A binder for the DUF2267 domain-containing protein of Siculibacillus lacustris faces a largely helical surface on which greasy and charged side chains lie close together. The chemical problem is to cover the former without stripping water from the latter and leaving them unpaired.

Target sequence: MTLPRDYVRAFQDFEQFLGDLKDSTLLATHNVAYAETRAVLHVFRRRLTAEQGLAFATVLPPLLRALFVEDWPIGAPVARFGDPDDLAAEVAAEREPHNVAPSSAIADVAATLRRHVDRVALDQVLAALPDGARAYWRA

Starting minibinder, 82 residues: MRLHEVMRELFALIRIVERHSADFGRFGKLRVELYRLAARVLRFMNDVEENGDYSPEEIRRRAREFYEDLEELREELERALQ

This is the structural model for those sequences.
Amino acid sequence: MTLPRDYVRAFQDFEQFLGDLKDSTLLATHNVAYAETRAVLHVFRRRLTAEQGLAFATVLPPLLRALFVEDWPIGAPVARFGDPDDLAAEVAAEREPHNVAPSSAIADVAATLRRHVDRVALDQVLAALPDGARAYWRA
Amino acid sequence: MRLHEVMRELFALIRIVERHSADFGRFGKLRVELYRLAARVLRFMNDVEENGDYSPEEIRRRAREFYEDLEELREELERALQ
């Protein structure tokens, strides 16, 4: 049975994203790249309402959208962005107990994302999100 | 039921709700739930590839569980489209 083209493309795009992140940052495996991407997306997600998060998700490749909403406690208080060092520490804490995320994790995922999405659409969405959102994804 | 068949049907439902992205009130929660289910299936597919210890019976059992969750969301989508 031949799989639908939409599914095949979505899976290929996801694998290309993880492969690019892994190879450009010398991460050991796709699973490490997967976990790092998840952590960076989830720390960002905490700063958004559900409506804002779904607006952001529209620029993501389909399987990154799925990862973005995984385990999302809709309705939880929205966090403030805060300092870059605090954000990096939050990403590292998200990886516990597998705590191998580098301090550059946010910048690494941001650079990879910008290579895999429509940059104009990304910048337009970020301009409509709370202050700090654009800086978070600045590669 | 196979994992790829579950994911294929999930993508069909996701395409439908994404056409209604401007209507957060009617479709926003359902869209989140569909993405959540896709994330669970994707995580399991990744585990199967990384570990290799899953029996075909275990994979089929998990696929049936995912399919049951999908069917609940399909029914919800059908109600939202009325």

All structures and binding effects described here were predicted by computation, and none was measured at the bench. In each round a script made substitutions in the parent sequence, meaning the best design up to that point. Residues belong to the binder unless assigned to the target.

## Round 1: Polar side chains on helix 2

The substitutions p.Arg31Met, p.Arg43Glu and p.Asn46Thr removed one positive charge, reversed another and put a β-branched residue into helix 2. The starting design had no reliable placement on the target, so the old residues had no assignable partners. The variant showed reduced predicted binding and was dropped. Its placement was also uncertain, leaving no contacts to explain the loss.

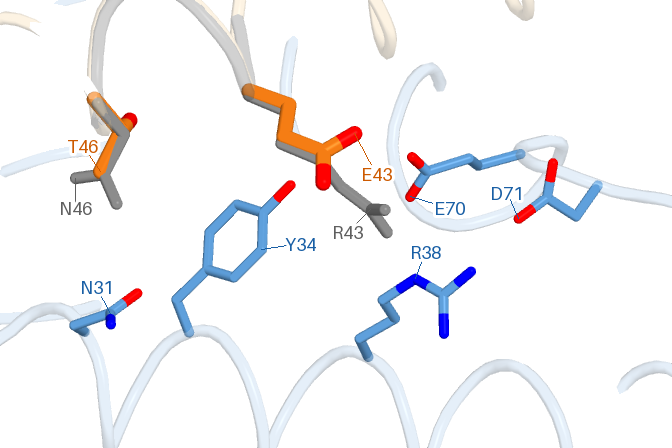
Close-up of p.Arg43Glu and p.Asn46Thr, with old side chains in gray, new ones in orange, and target Asn31, Tyr34, Arg38, Glu70 and Asp71 in blue. Only one of the repeated predictions is pictured each time, with dashes for its possible hydrogen bonds; only those that persist from model to model count as bonds in the text.

## Round 2: Aliphatic replacements

On helix 1, p.His4Met and p.Phe11Ile exchanged rings for aliphatic side chains, while p.Arg31Val removed a charge from helix 2. The computed verdict was reduced binding, and the parent sequence stayed. No clear binding mode emerged. Isoleucine and valine both branch close to the backbone, which may have been a burden on these helices.

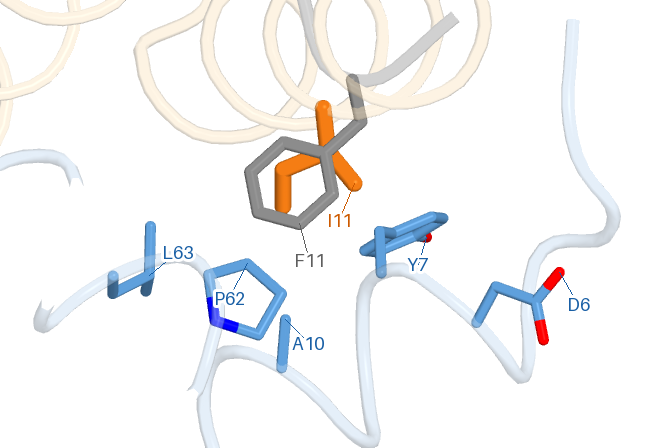
The p.Phe11Ile substitution with target Asp6, Tyr7, Ala10, Pro62 and Leu63.

## Round 3: A hydroxyl and a shorter acid

Both substitutions fell on helix 1, where p.Phe11Tyr added a hydroxyl to the ring and p.Glu18Asp shortened an acid by one methylene. Engineered into the parent sequence, the pair left predicted binding about the same and was not kept. The complex remained ill defined, although retaining both ring and charge would fit so little change.

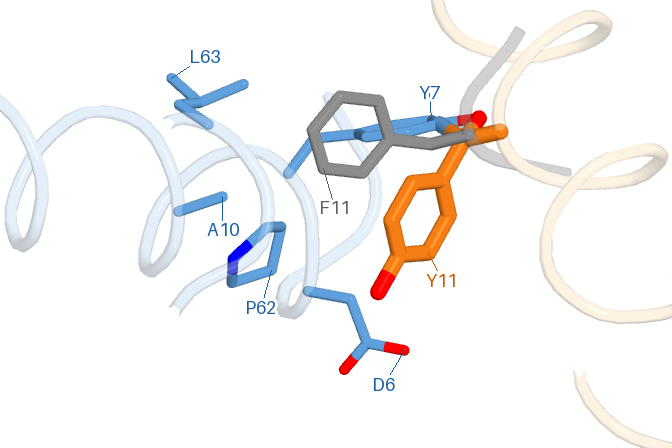
The p.Phe11Tyr substitution with target Asp6, Tyr7, Ala10, Pro62 and Leu63.

## Round 4: Two rings and a lysine

Here p.Met7Trp enlarged a hydrophobic residue on helix 1, while p.Arg36Phe and p.Ala39Lys added a ring to helix 2 and moved a positive charge one turn along it. The variant showed weaker modelled binding and was set aside. Without a trustworthy docking, the effects of bulk and charge could not be separated.

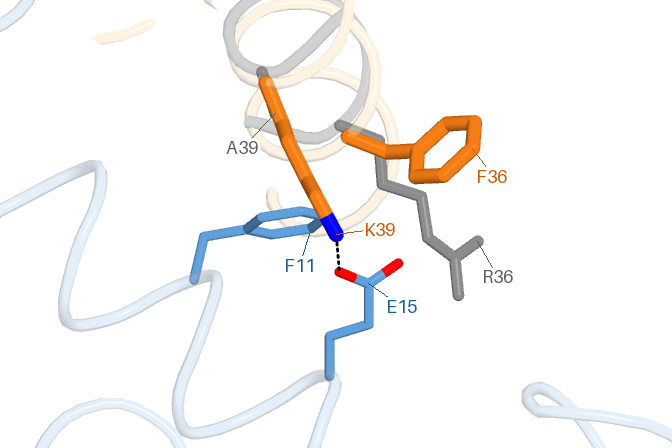
The p.Arg36Phe and p.Ala39Lys substitutions with target Phe11 and Glu15, the old binder overlaid on the new pose.

## Round 5: A shift toward negative charge

The helix 1 substitutions p.Arg8Asn and p.Phe11Glu came with p.Arg36Phe on helix 2, removing two arginines and turning a ring into an acid. The verdict was a predicted loss of binding, so none was carried forward. A carboxylate is costly to bury where a phenyl ring might sit comfortably, but the model was too uncertain to confirm that explanation.

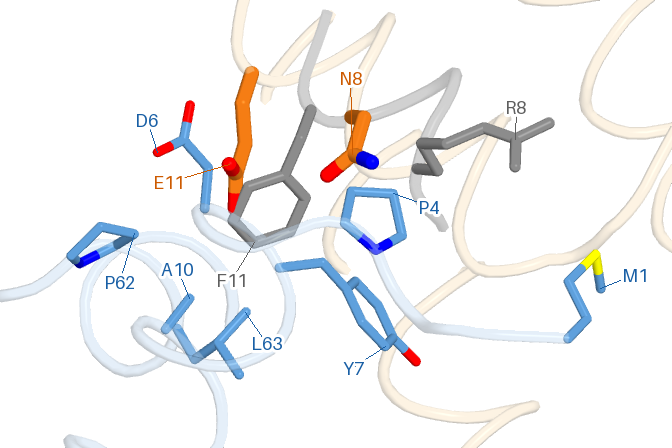
The p.Phe11Glu and p.Arg8Asn substitutions with target residues including Pro4, Asp6, Tyr7 and Leu63.

## Round 6: Histidine, glutamate and threonine

The same two arginines were replaced through p.Arg8His and p.Arg36Thr, and p.Phe24Glu put an acid in place of a helix 2 ring. Built into the parent sequence, these loosened predicted binding and were discarded. The variant found no definite site, and the cause remained open.

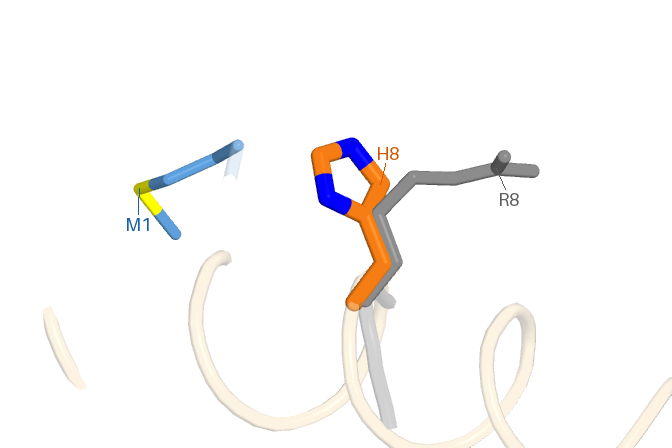
The p.Arg8His substitution with target Met1, the old binder superposed on the new pose.

## Round 7: An acid and two amides

Along successive turns of helix 2, p.Tyr35Asp, p.Ala38Gln and p.Arg43Asn installed an acid and two amides. This variant showed lower computed binding, and the parent sequence stood. No contacts could be trusted, though aspartate and asparagine are poor mid-helix residues and may have weakened the helix itself.

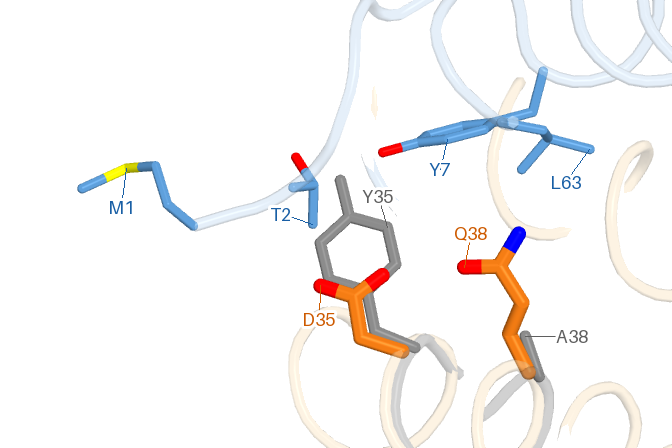
The p.Tyr35Asp and p.Ala38Gln substitutions with target Met1, Thr2, Tyr7 and Leu63, the old binder overlaid on the new pose.

## Round 8: Neighbouring alanines

Two adjacent methyl groups on helix 2 became large side chains through p.Ala38Lys and p.Ala39Tyr. The modelled verdict was reduced binding, and both alanines stayed. One of these positions may have had little room to spare, but there was no dependable interface in which to check.

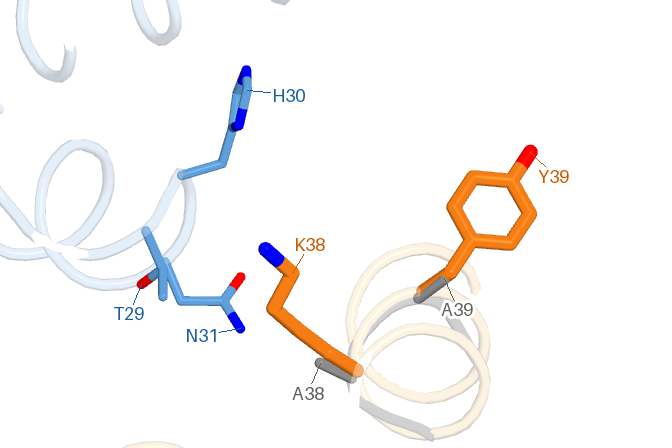
The p.Ala39Tyr and p.Ala38Lys substitutions with target Thr29, His30 and Asn31, the old binder superposed on the new pose.

## Round 9: Arginine and glycine a turn apart

On helix 2, p.Tyr35Arg exchanged a ring for a flexible cation, and p.Ala39Gly removed a methyl group. Introduced into the parent sequence, they weakened predicted binding and were rejected. The binding geometry stayed unresolved, with lost nonpolar surface and a more flexible helix both plausible causes.

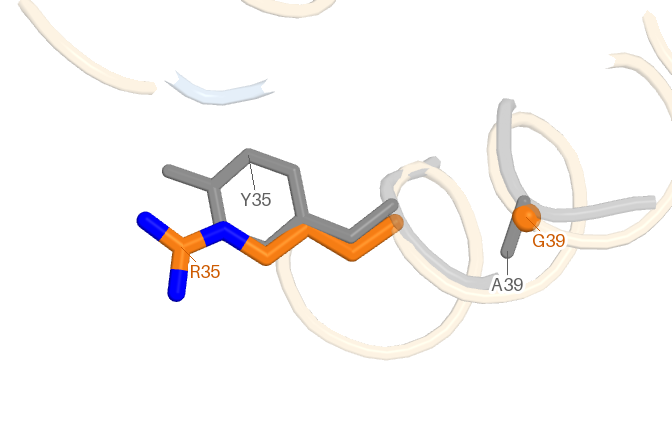
The p.Tyr35Arg and p.Ala39Gly substitutions, the old binder overlaid on the new pose, with no target residue near enough to draw.

## Round 10: Charges on both helices

This round combined p.Glu18Gly, which deleted an acidic side chain from helix 1, with p.Phe24Leu and the charge reversal p.Arg43Glu on helix 2. The variant showed reduced binding in the prediction and was dropped. Glutamate at position 43 had now appeared in two losing sets, though neither isolated it or gave a credible interface.

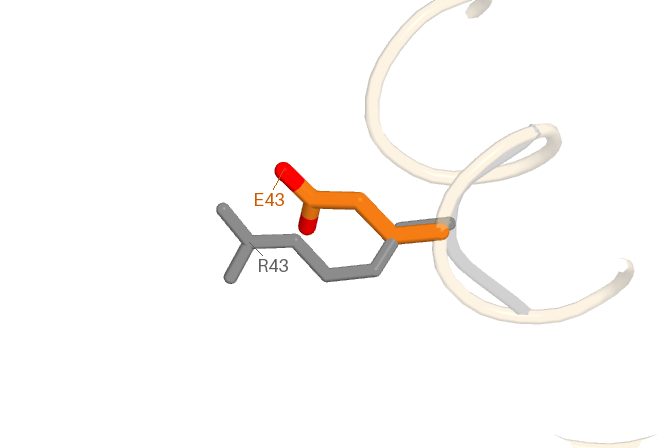
The p.Arg43Glu substitution, the old binder superposed on the new pose, with no target residue within drawing range.

## Round 11: Leucine and proline

The substitution p.Arg15Leu made a charged position on helix 1 hydrophobic, and p.Ala39Pro placed a proline within helix 2. The verdict on the pair was weaker predicted binding, leaving the parent sequence in place. Contacts were again indeterminate, but proline lacks the amide hydrogen that a helix needs and probably distorted this one.

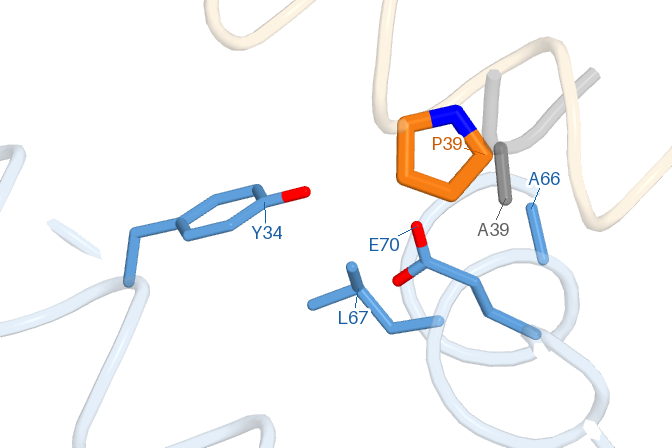
The p.Ala39Pro substitution with target Tyr34, Ala66, Leu67 and Glu70.

## Round 12: Two polar rings

With p.His4Ile on helix 1 and p.Tyr35Gln on helix 2, two rings capable of hydrogen bonding gave way to a branched hydrocarbon and an amide. Placed in the parent sequence, they loosened computed binding and were not retained. No structural explanation was available, although every set replacing Tyr35 so far had lost ground, hinting that its ring mattered.

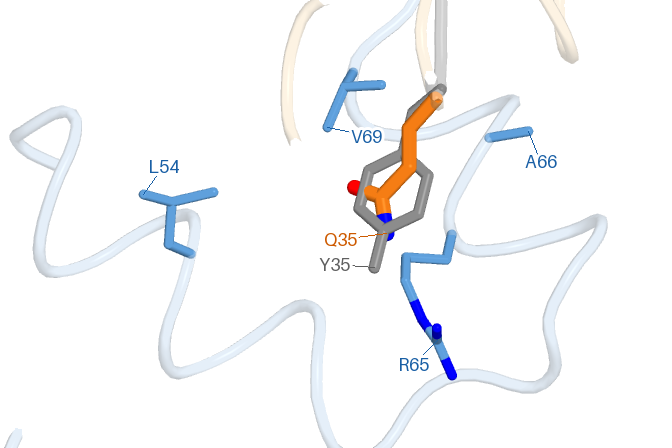
The p.Tyr35Gln substitution with target Leu54, Arg65, Ala66 and Val69.

## Round 13: Rearranging polarity along helix 2

Together, p.Tyr35Lys, p.Leu42Ser and p.Arg43Leu made two hydrophobic positions polar and a charged one hydrophobic, all on one side of helix 2. The variant showed diminished predicted binding and was set aside. The original pattern may have suited the target better, but no firm docking supported that inference.

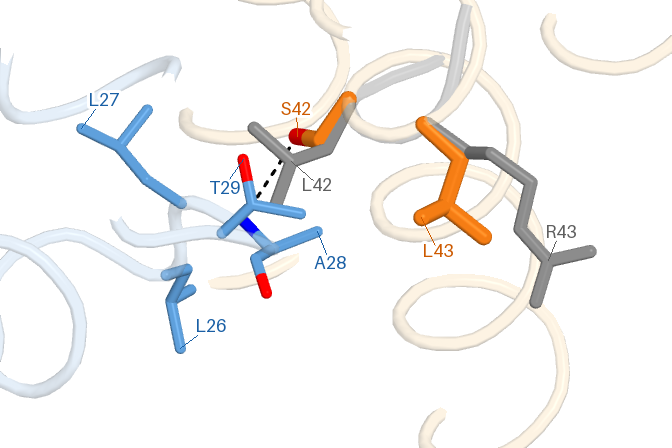
The p.Leu42Ser and p.Arg43Leu substitutions with target Leu26, Leu27, Ala28 and Thr29, the old binder overlaid on the new pose.

## Round 14: Redistributing hydrophobic bulk

On helix 2, p.Phe24Leu trimmed one nonpolar side chain and p.Ala38Met lengthened another. The computed verdict was essentially unchanged binding, and the parent sequence was kept. The binder still lacked a settled position. Both sites may tolerate other hydrophobic residues, or the two effects may have cancelled.

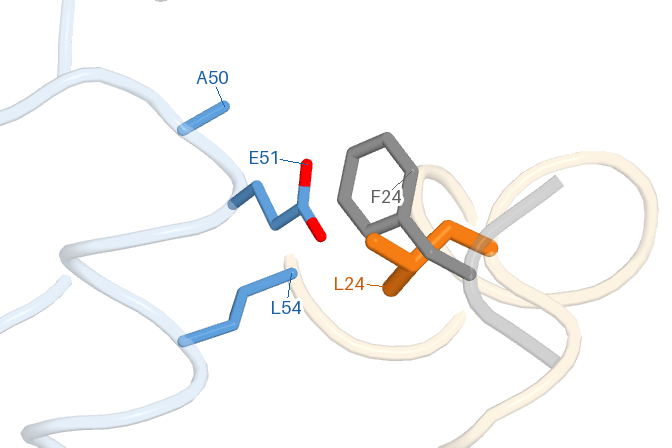
The p.Phe24Leu substitution with target Ala50, Glu51 and Leu54.

## Round 15: Three charges made neutral

The substitutions were p.Glu5Ala on helix 1 and p.Arg36Gly and p.Glu49Gln on helix 2, again at residues with no assignable partners. Engineered into the parent sequence, they tightened predicted binding greatly, and this variant became the new parent sequence.

The binder now had a well-defined place on the target. Ala5 and Gln49 made no consistent contact with it, and Gly36 only grazed target Val69. The interface relied on residues that had been there all along.

The gain therefore probably came from removing an obstacle. A long arginine at position 36 may have kept helix 2 from settling against the target near Val69. Phenylalanine and threonine, tried there in losing sets, would also take more room than glycine. However, no variant isolated p.Arg36Gly, and removing the two acids may have contributed.

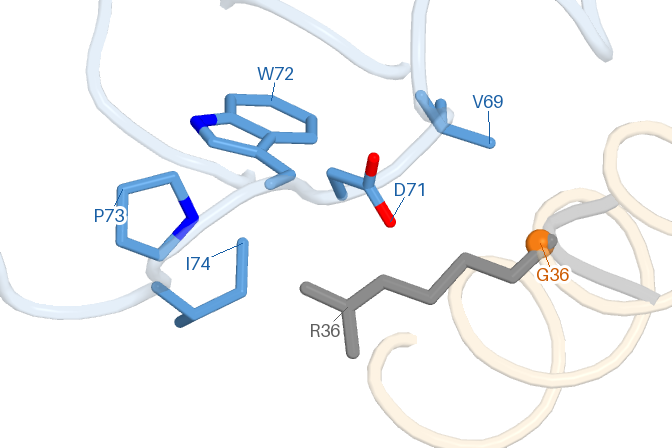
The p.Arg36Gly substitution with target Val69, Asp71, Trp72, Pro73 and Ile74.

## Round 16: A methionine and two arginines

Next came p.Met7Val on helix 1 with p.Arg31Met and p.Arg43Gln on helix 2. Met7 had rested against target Tyr7 and Phe11, and Arg31 against target Leu54. Arg43 had formed salt bridges with target Glu70 and Asp71, while lying close to the like charge of target Arg38.

The variant showed sharply reduced predicted binding and was discarded. The defined binding mode was gone, so no new contacts could be assigned. Glutamine would relieve any repulsion from target Arg38 but could not balance the two acids, and valine might not reach the rings that methionine had touched. Either loss could explain the result, and a contribution from position 31 could not be excluded.

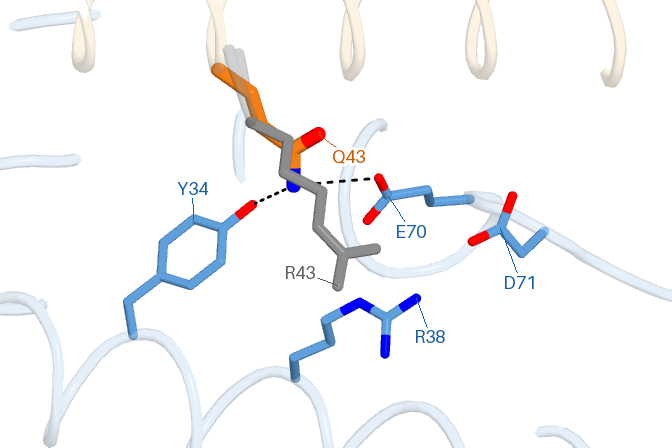
The p.Arg43Gln substitution with target Tyr34, Arg38, Glu70 and Asp71.

## Round 17: Serine and phenylalanine on helix 2

The substitution p.Arg31Ser shortened the side chain that lay against target Leu54, and p.Asn46Phe replaced an amide that hydrogen-bonded to target Asn31. The verdict was improved predicted binding, and both were carried forward.

Ser31 had no persistent target contact. Phe46 nestled among target Phe14, Leu18, His30, Asn31 and Tyr34, with a backbone hydrogen bond to target Asn31. Elsewhere, Tyr35 gained contacts with target Pro62 and Ala66 and a hydrogen bond to target Arg65. Meanwhile Met7 lost touch with target Phe11, and Phe24 with target Ala50 and Glu51.

Burying a phenyl ring in that largely aromatic and nonpolar patch was the likeliest source of the gain. Still, the substitutions came together, and the smaller Ser31 may have helped the helix shift into place.

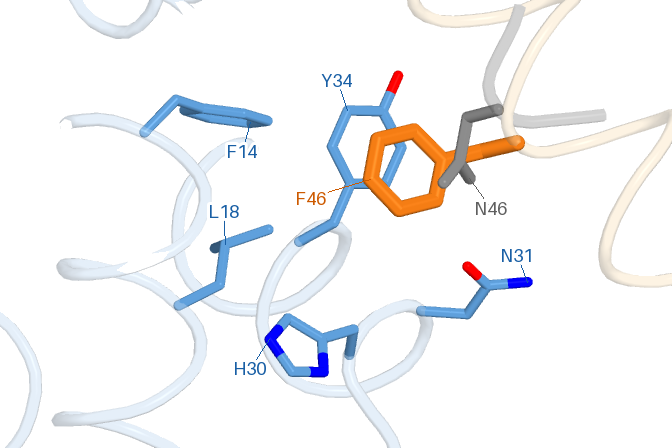
The p.Asn46Phe substitution with target Phe14, Leu18, His30, Asn31 and Tyr34.

## The resulting design

The best design came from round 17 and carried p.Glu5Ala, p.Arg31Ser, p.Arg36Gly, p.Asn46Phe and p.Glu49Gln. Its predicted binding was far better than that of the start, and its interface was modelled with confidence.

Final sequence: MRLHAVMRELFALIRIVERHSADFGRFGKLSVELYGLAARVLRFMFDVQENGDYSPEEIRRRAREFYEDLEELREELERALQ

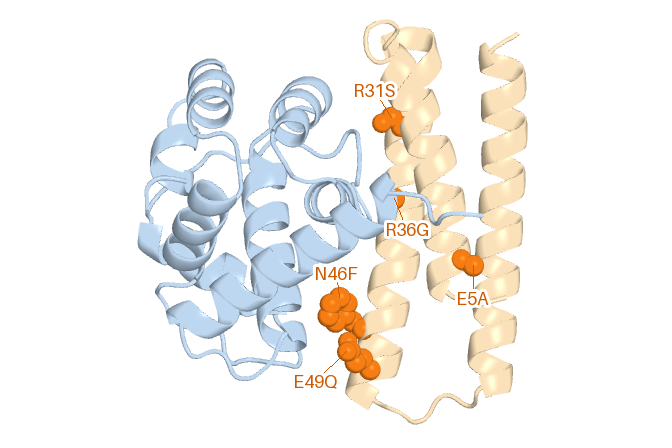
The whole final complex, with the target in pale blue, the binder in pale orange and side chains that differ from the start as orange spheres.

## What this target wants from a binder

The predictions favored two helices presenting a hydrophobic face bordered by complementary charges. On helix 1, His4, Met7, Arg8 and Phe11 gathered around target Tyr7, with His4 supplying a hydrogen bond. Phe11 also covered target Ala10, Pro62 and Leu63, and a ring seemed preferable there, since the set containing tyrosine held level while those with isoleucine or glutamate lost. Further along, Arg15 paired with target Asp6 and Glu18 with target Arg65.

On helix 2, the models favored aromatic residues at two positions: Tyr35 against target Pro62, Arg65 and Ala66, and Phe46 in the patch around target Phe14 and Tyr34. Leu42 added nonpolar contact with target Phe14, Phe24 covered target Leu54, and Glu50 hydrogen-bonded to target Asn31. Arg43 supplied a positive charge for target Glu70 and Asp71. Small residues appeared to suit the close approach to the target, with glycine at 36 and alanine at 39, the latter against target Ala66 and Glu70.

The predictions argued against replacing Tyr35, neutralizing or reversing Arg43, or exchanging Ala39 for a bulky residue, glycine or proline, since every set that did so fared worse. These preferences remain inferences, because all substitutions were tried in combination and most before the binder had a defined place on the target.